# Fitting a minibinder to a PadR family regulator

A tyrosine projects from a helix of the target, a PadR family transcriptional regulator from the TACK group, with valine, isoleucine and lysine side chains nearby. An 86-residue minibinder lays its β-strands across this surface.

Target sequence: MSAAYRRLIRKLTVENLWLYVLSLLKREPLYGYEVGEKIKKNFGFKPGKVTCYIVLHKLESEGLISSKHSPEKTRNTRSLGPQRKYYVLTAKGEKALERAKSFLKKLSQEL

Starting binder sequence: SNLSPEARAAFSEERMKQALISSKAEMIRKGITAMTAIVKDKNGLPLPAEIELDSDGEVSALVQHGDRMFAFLLDTDGNIEAWVVN

Predicted complex (target, then binder):
């Protein structure tokens, strides 16, 4: 496998993690800690844990996703986990995802 | 030898590319050092942190403190951002 091909894969996966994050959030809201595991399960590559949180932060600052907190009484952690920040896809995020998918499809057809 | 301006620019570009590669490695080292210095406990000892470098030269860290987890981002201009991730 050529170095050029490996570089392409890296550019299309971990270096553009936002595509995979938005794809997952289009299916369901997610907690931040779930993102890396779900990317591995659904797309077959393992992003860095820190990278996942950085990407989520940047996507939120761009308005492509939004964070919310679980409305739970987490004083009693025996019954429920601690209160946690989870993410949802915004309308802007869905449009950005669809635009990217269209670009990639066109690019593939023209190569 | 007396090279054309275009040829001199091309040779300078290759030398600058090698210097940039070395400079990027130094910036990465400085970024990790700065992040480690920022992420310390009340006694001045480094807190356990997961540190990552991205392809753009930004340095990030994830630090657990009690029930909270904090993320830190050091950009290439030296600006630091911190937030709670859980």
């Amino acid at each position: 496998m050529s170095a050029a091909y490996r570089r392409l894969i890296r550019k299309l996966t971990v270096e553009n993690l936002w595509l995979y994050v938005l794809s997952l959030l289009k299916r369901e809201p997610l907690y931040g800690y779930e993102v890396g595991e779900k990317i591995k399960k659904n797309f077959g590559f393992k992003p860095g844990k820190v990278t996942c949180y950085i990407v989520l932060h940047k996507l939120e600052s761009e308005g492509l996703i939004s964070s919310k907190h679980s409305p739970e009484k987490t004083r009693n952690t025996r019954s429920l986990g601690p209160q946690r920040k989870y993410y949802v896809l915004t309308a802007k995020g869905e449009k950005a995802l669809e635009r990217a998918k269209s670009f990639l499809k066109k690019l593939s057809q023209e190569l | 030898s007396n090279l054309s301006p275009e040829a001199r620019a091309a040779f300078s570009e290759e030398r600058m590319k090698q210097a940039l590669i070395s400079s990027k490695a130094e910036m990465i080292r400085k970024g990790i050092t700065a992040m480690t210095a920022i992420v310390k406990d009340k006694n001045g000892l480094p807190l356990p942190a997961e540190i990552e470098l991205d392809s753009d030269g930004e340095v990030s860290a994830l630090v657990q403190h009690g029930d909270r987890m904090f993320a830190f981002l050091l950009d290439t201009d030296g600006n630091i951002e911190a937030w709670v991730v859980n």

Nothing here was measured: all structures and effects on binding are computed predictions. Each mutant makes one substitution in the baseline, the best binder so far, and is compared with it. A substitution is carried forward only where stated.

## The middle of the sheet

Problem: What does S60W, in binder strand 3, do to predicted binding?

Solution: It is predicted to be harmful. Ser60 rests against target Ile54, whereas the tryptophan mutant cannot be placed reliably on the target. The indole ring is probably too bulky here.

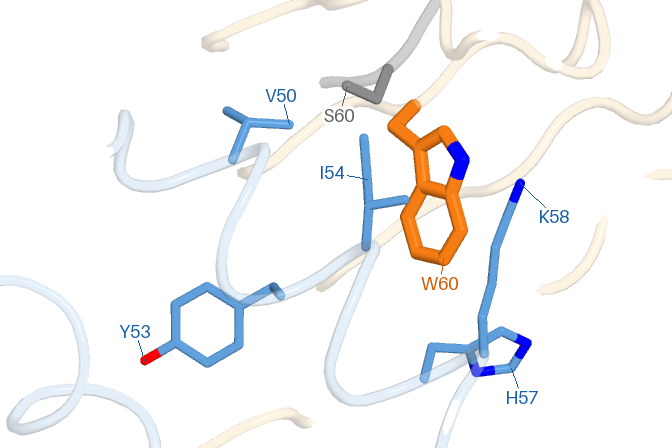
S60W near target Val50, Tyr53, Ile54, His57 and Lys58, with the old side chain gray, the new one orange and target residues blue. In every panel, a dashed line is a polar contact in that particular model; a bond that most other predictions lack is treated as absent in the text.

Problem: How does A71M, in strand 4, fare?

Solution: Predicted binding is about unchanged. Ala71 has no consistent partner, while methionine reaches target Val50, Tyr53 and Ile54, and binder Met69 now meets Tyr53. However, binder Glu52 loses its hydrogen bonds to the backbone of target Val50 and Thr51, perhaps offsetting the added packing.

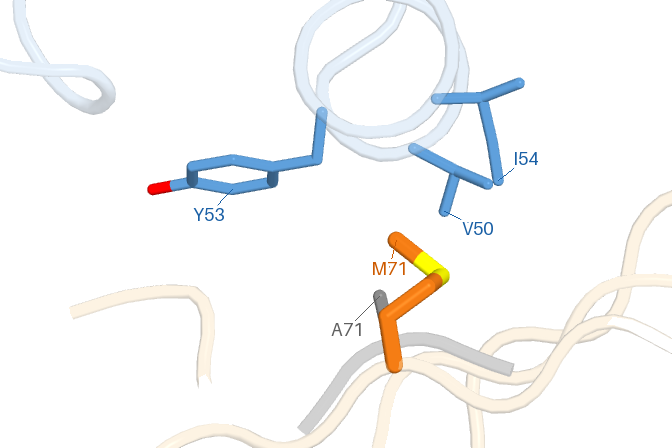
A71M beside target Val50, Tyr53 and Ile54.

Problem: What follows from S60G, in strand 3?

Solution: A large predicted gain follows, and Gly60 joins the baseline. Serine presses on target Ile54, while glycine only grazes Val50 and Ile54. Removing the side chain may let the sheet settle more comfortably against the helix.

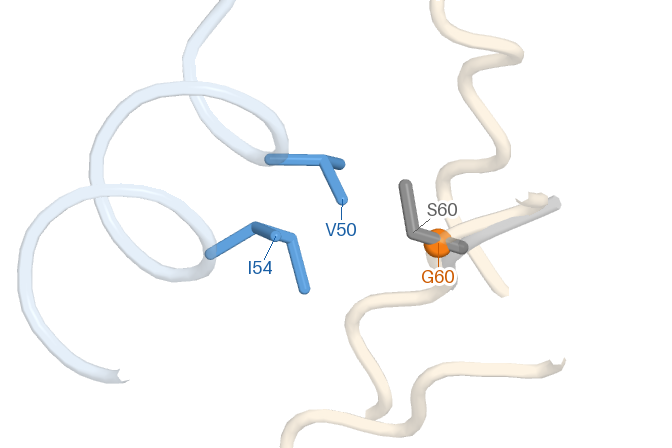
S60G with target Val50 and Ile54.

## The glutamates of strand 2

Problem: E50K reverses a charge. What is the effect?

Solution: The reversal is predicted to be harmless, though no improvement. Glu50's salt bridge with target Lys49 gives way to lysine lying against Val50. New contacts from binder Asp67 to target Pro82, and from binder Asn86 to the backbone of target Pro82 and Arg84, might compensate.

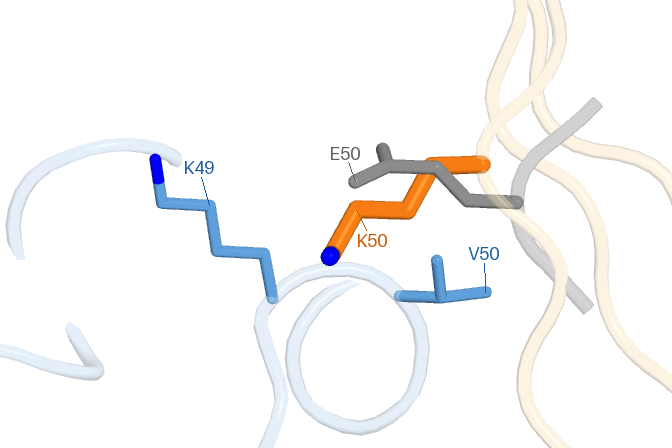
E50K beside target Lys49 and Val50.

Problem: What if E50S simply removes that charge?

Solution: The mutant is expected to bind about as well as the baseline. Serine gives up the bridge to target Lys49 and merely brushes Val50, suggesting that this ion pair contributes little.

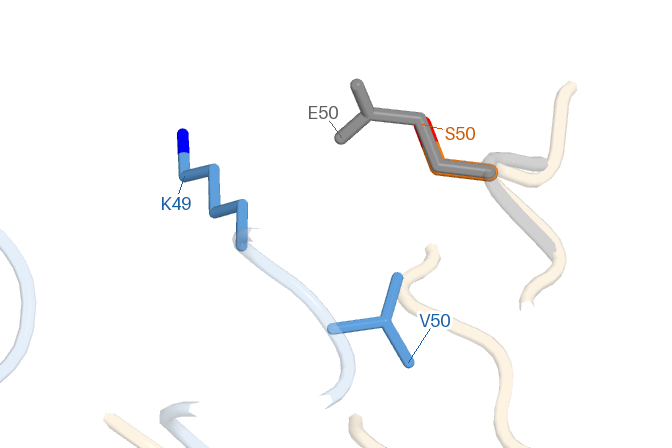
E50S beside target Lys49 and Val50.

Problem: E52D keeps the charge but shortens the side chain. How does it compare?

Solution: It brings a large predicted loss. Glu52 lies against target Gly48 and Val50 and hydrogen-bonds to the backbone of Lys49, Val50 and Thr51, plus the Thr51 side chain. Aspartate retains only the Val50 packing and the side-chain bond, although binder Glu50 also gains contact with Val50. Glutamate's length apparently delivers the carboxylate to the backbone.

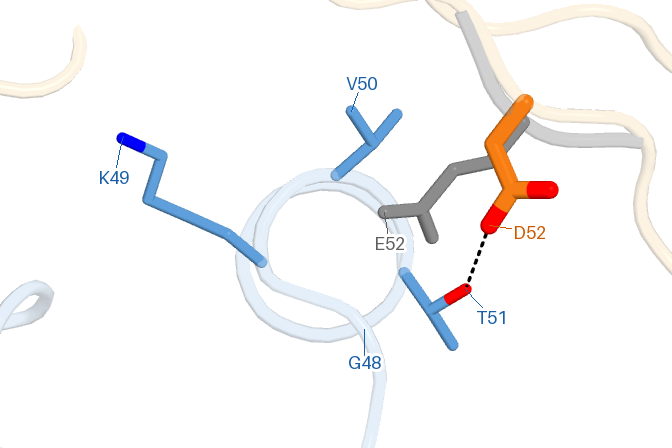
E52D with target Gly48, Lys49, Val50 and Thr51.

## Across strands 3, 4 and 5

Problem: What does G60P do in strand 3?

Solution: This mutant is expected to be a much weaker binder. Glycine's light touch on target Val50 and Ile54 is replaced by no dependable binding arrangement at all. Proline lacks a backbone NH and restricts backbone angles, so it may distort the strand as well as crowd the helix.

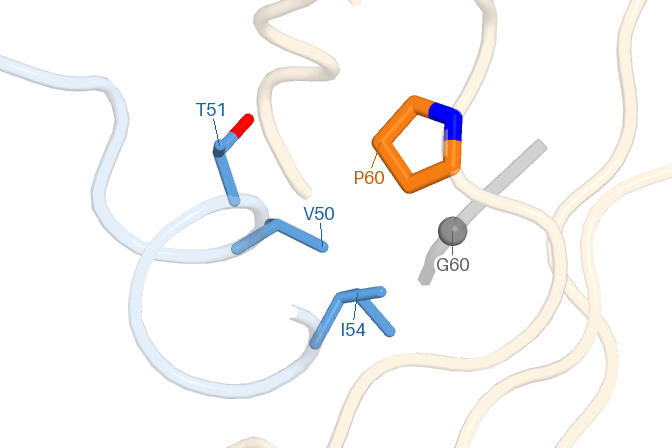
G60P laid onto the baseline's pose, with target Val50, Thr51 and Ile54.

Problem: F72K exchanges a ring for a charge in strand 4. What happens?

Solution: The substitution is predicted to be very harmful. Phe72 hardly reaches target Ile54, yet with lysine the binder's placement becomes uncertain. The phenylalanine plausibly supports the binder's own fold.

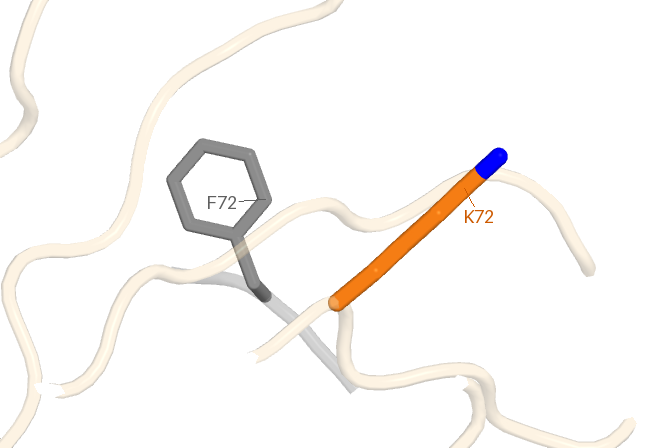
F72K laid onto the baseline's pose, with no target residue close enough to draw.

Problem: How does V84D, adding a charge to strand 5, fare?

Solution: It is predicted to be neutral. Valine and aspartate both hydrogen-bond to target Lys85 through their own backbone, which may explain why the side chain matters little.

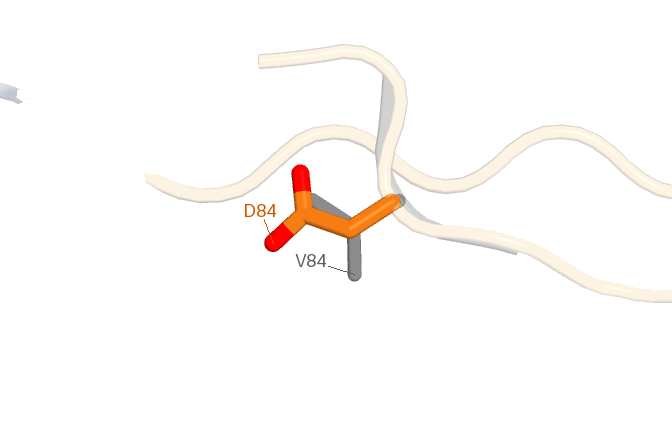
V84D, with no target residue near enough to show.

Problem: Next door, what does V85H do?

Solution: The result is a predicted loss. Histidine keeps valine's contact with target Tyr53 and adds a hydrogen bond to Tyr87, but binder Val84 loses its backbone bond to target Lys85. The larger ring may nudge the strand out of position.

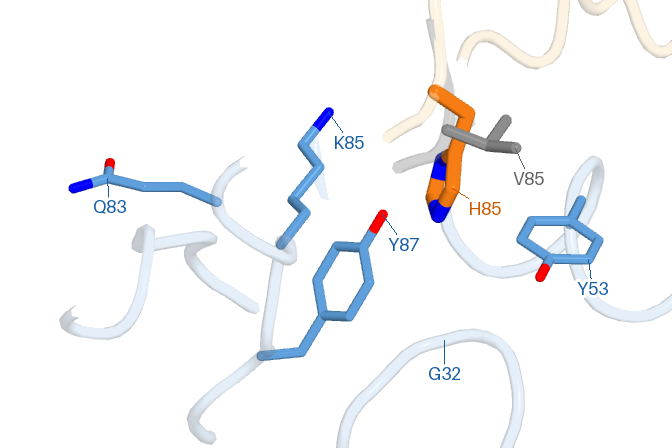
V85H among target Gly32, Tyr53, Gln83, Lys85 and Tyr87.

Problem: F72W enlarges the ring in strand 4. What is the outcome?

Solution: Little change in binding is predicted. Like phenylalanine, tryptophan just skims target Ile54, and either aromatic residue presumably fills the same structural role.

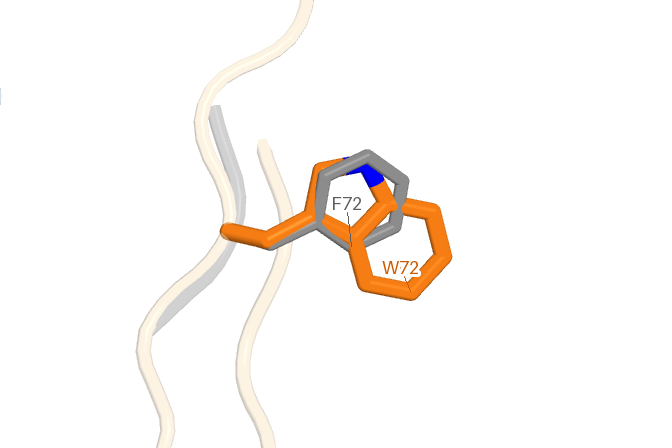
F72W, with no target residue within drawing range.

Problem: How does L62Y, in strand 3, compare with the baseline?

Solution: A weaker binder is expected. Leucine and tyrosine both sit against target Lys49 and Tyr53, so the contacts do not explain the difference. The rigid ring may simply fit less well.

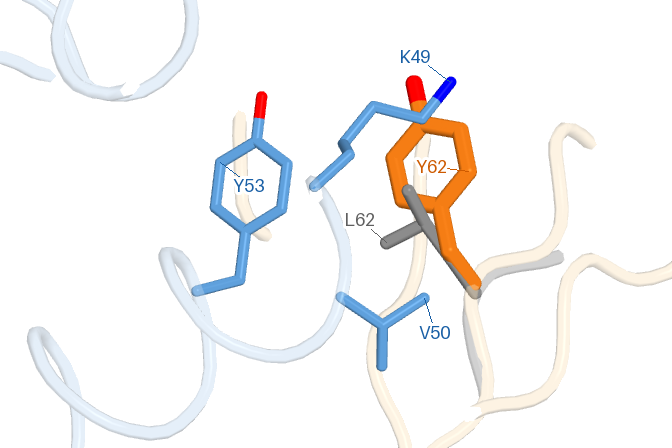
L62Y with target Lys49, Val50 and Tyr53.

Problem: What about L62E at the same position?

Solution: The predicted loss is large. Glutamate still packs against target Lys49 and takes over its salt bridge from binder Glu50, but abandons leucine's contact with target Tyr53. An ion pair seems a poor replacement for nonpolar packing here.

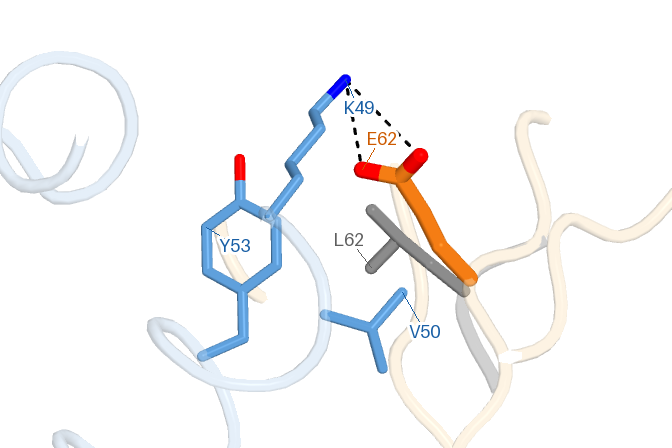
L62E with target Lys49, Val50 and Tyr53.

Problem: F72S puts a small polar residue in strand 4. What results?

Solution: It is predicted to be harmful. The marginal contact with target Ile54 persists and offers no explanation. Taken with the lysine and tryptophan mutants, this suggests that the binder's fold needs a large hydrophobic residue here.

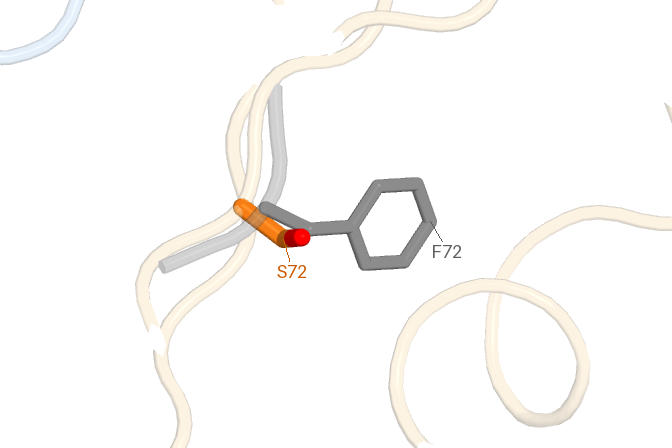
F72S, with no target residue close enough to appear.

## Around the rim

Problem: What does N86W do at the end of strand 5?

Solution: It is predicted to be very helpful, and Trp86 enters the baseline. Asparagine lightly touches target Gln83, Arg84 and Lys85, and tryptophan is similarly tentative with Tyr53 and Gln83. Such faint contacts do not account for the gain.

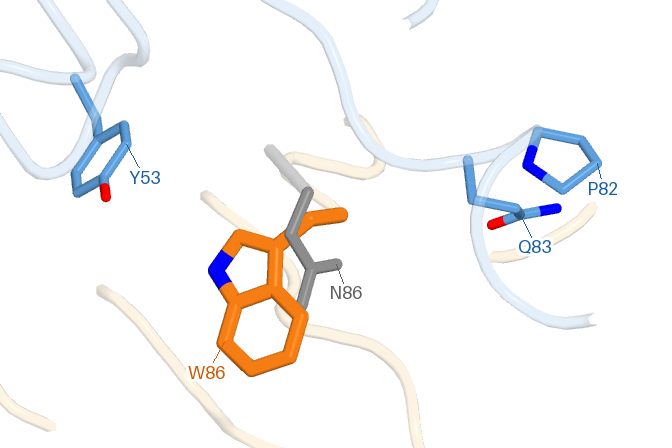
N86W near target Tyr53, Pro82 and Gln83.

Problem: E81R reverses a charge in strand 5. How does it fare?

Solution: Predicted binding holds roughly level. Glu81 packs against and hydrogen-bonds to target His57, while arginine only brushes His57 and Lys58. That hydrogen bond appears dispensable.

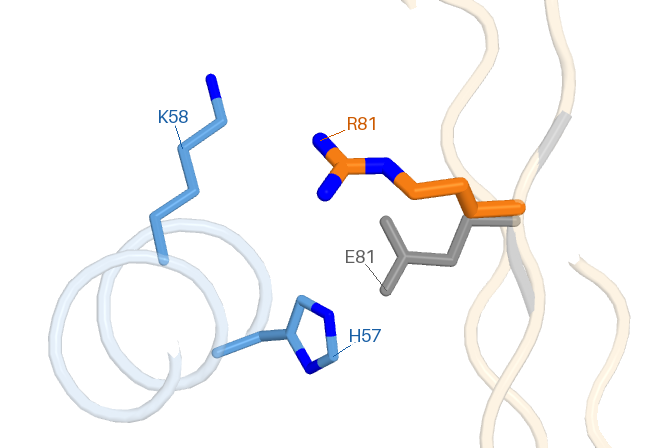
E81R beside target His57 and Lys58.

Problem: What follows when E50L makes a strand 2 position nonpolar?

Solution: Neither a clear gain nor a clear loss is predicted. Leucine trades the salt bridge with target Lys49 for packing against Lys49 and Val50. As with lysine and serine, the position seems permissive.

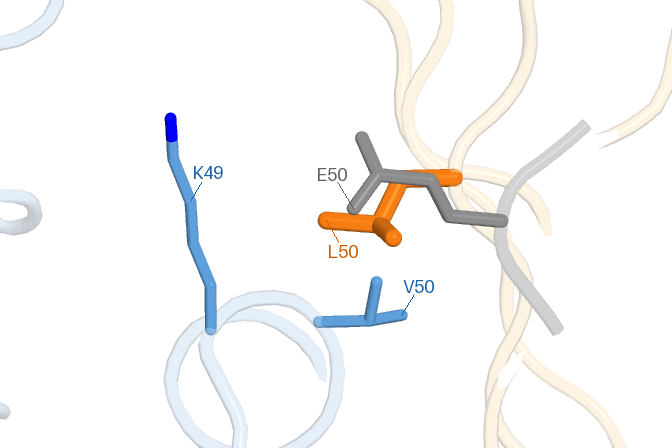
E50L beside target Lys49 and Val50.

Problem: W86V shrinks the binder's terminal residue. What is the effect?

Solution: It is predicted to be harmless, but with no advantage, so Trp86 stays. Faint contacts with target Tyr53 and Gln83 become faint contacts with Gln83, Arg84 and Lys85, as with asparagine. Since valine matches tryptophan, hydrophobicity or strand preference may matter more than the ring.

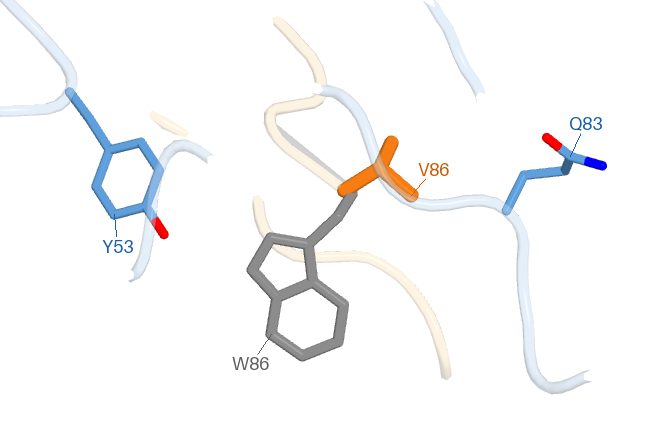
W86V near target Tyr53 and Gln83.

Problem: How does E52D, in strand 2, fare now that the baseline carries Trp86?

Solution: The mutant is again expected to be a weaker binder, though by a smaller margin. Aspartate keeps only the packing against target Val50, losing the Gly48 contact and all of glutamate's hydrogen bonds to Lys49, Val50 and Thr51. Short reach remains the likely cause, but the contacts do not explain the milder penalty.

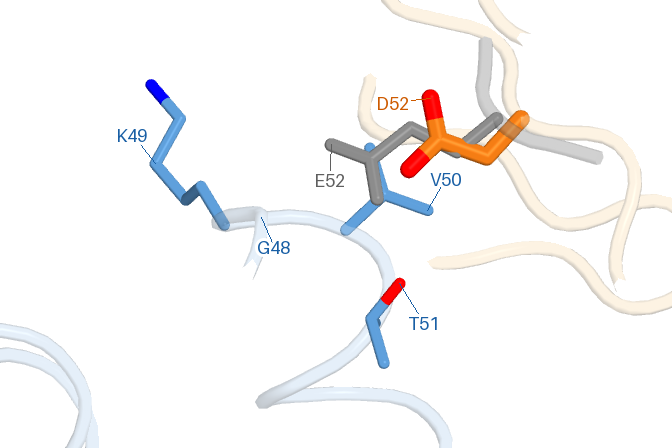
E52D with target Gly48, Lys49, Val50 and Thr51.

## The whole interface

The best design combines S60G and N86W and is expected to be a much stronger binder than the start, with a confidently predicted interface.

Final binder sequence: SNLSPEARAAFSEERMKQALISSKAEMIRKGITAMTAIVKDKNGLPLPAEIELDSDGEVGALVQHGDRMFAFLLDTDGNIEAWVVW

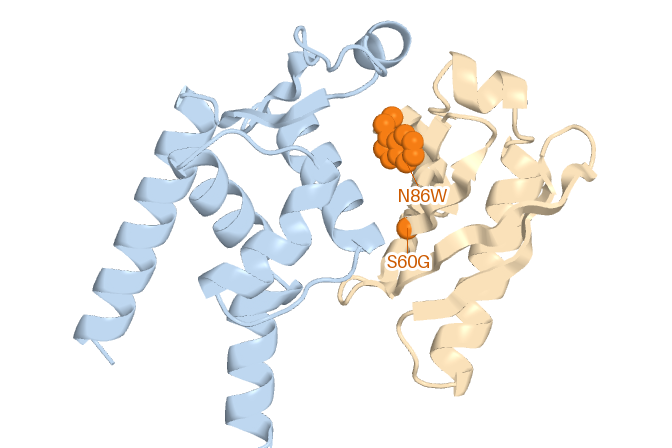
The final complex, with the target pale blue, the binder pale orange and the substitutions S60G and N86W marked by orange spheres.

The predictions favor a sheet that fits closely over target Val50, Tyr53 and Ile54. Binder Leu62, Leu73, Trp83 and Val85 supply the nonpolar packing, although Leu73 and Trp83 are never varied. Position 60 does best with glycine, and position 52 with glutamate, which can reach the target backbone from Lys49 to Thr51. Position 72 favors a large aromatic residue, and position 86 prefers tryptophan or valine to asparagine.

Binder positions 50, 81 and 84 tolerate the substitutions tried, even changes of charge. The predictions argue against bulk or proline at 60, a shorter acid at 52, tyrosine or glutamate at 62, lysine or serine at 72, and histidine at 85.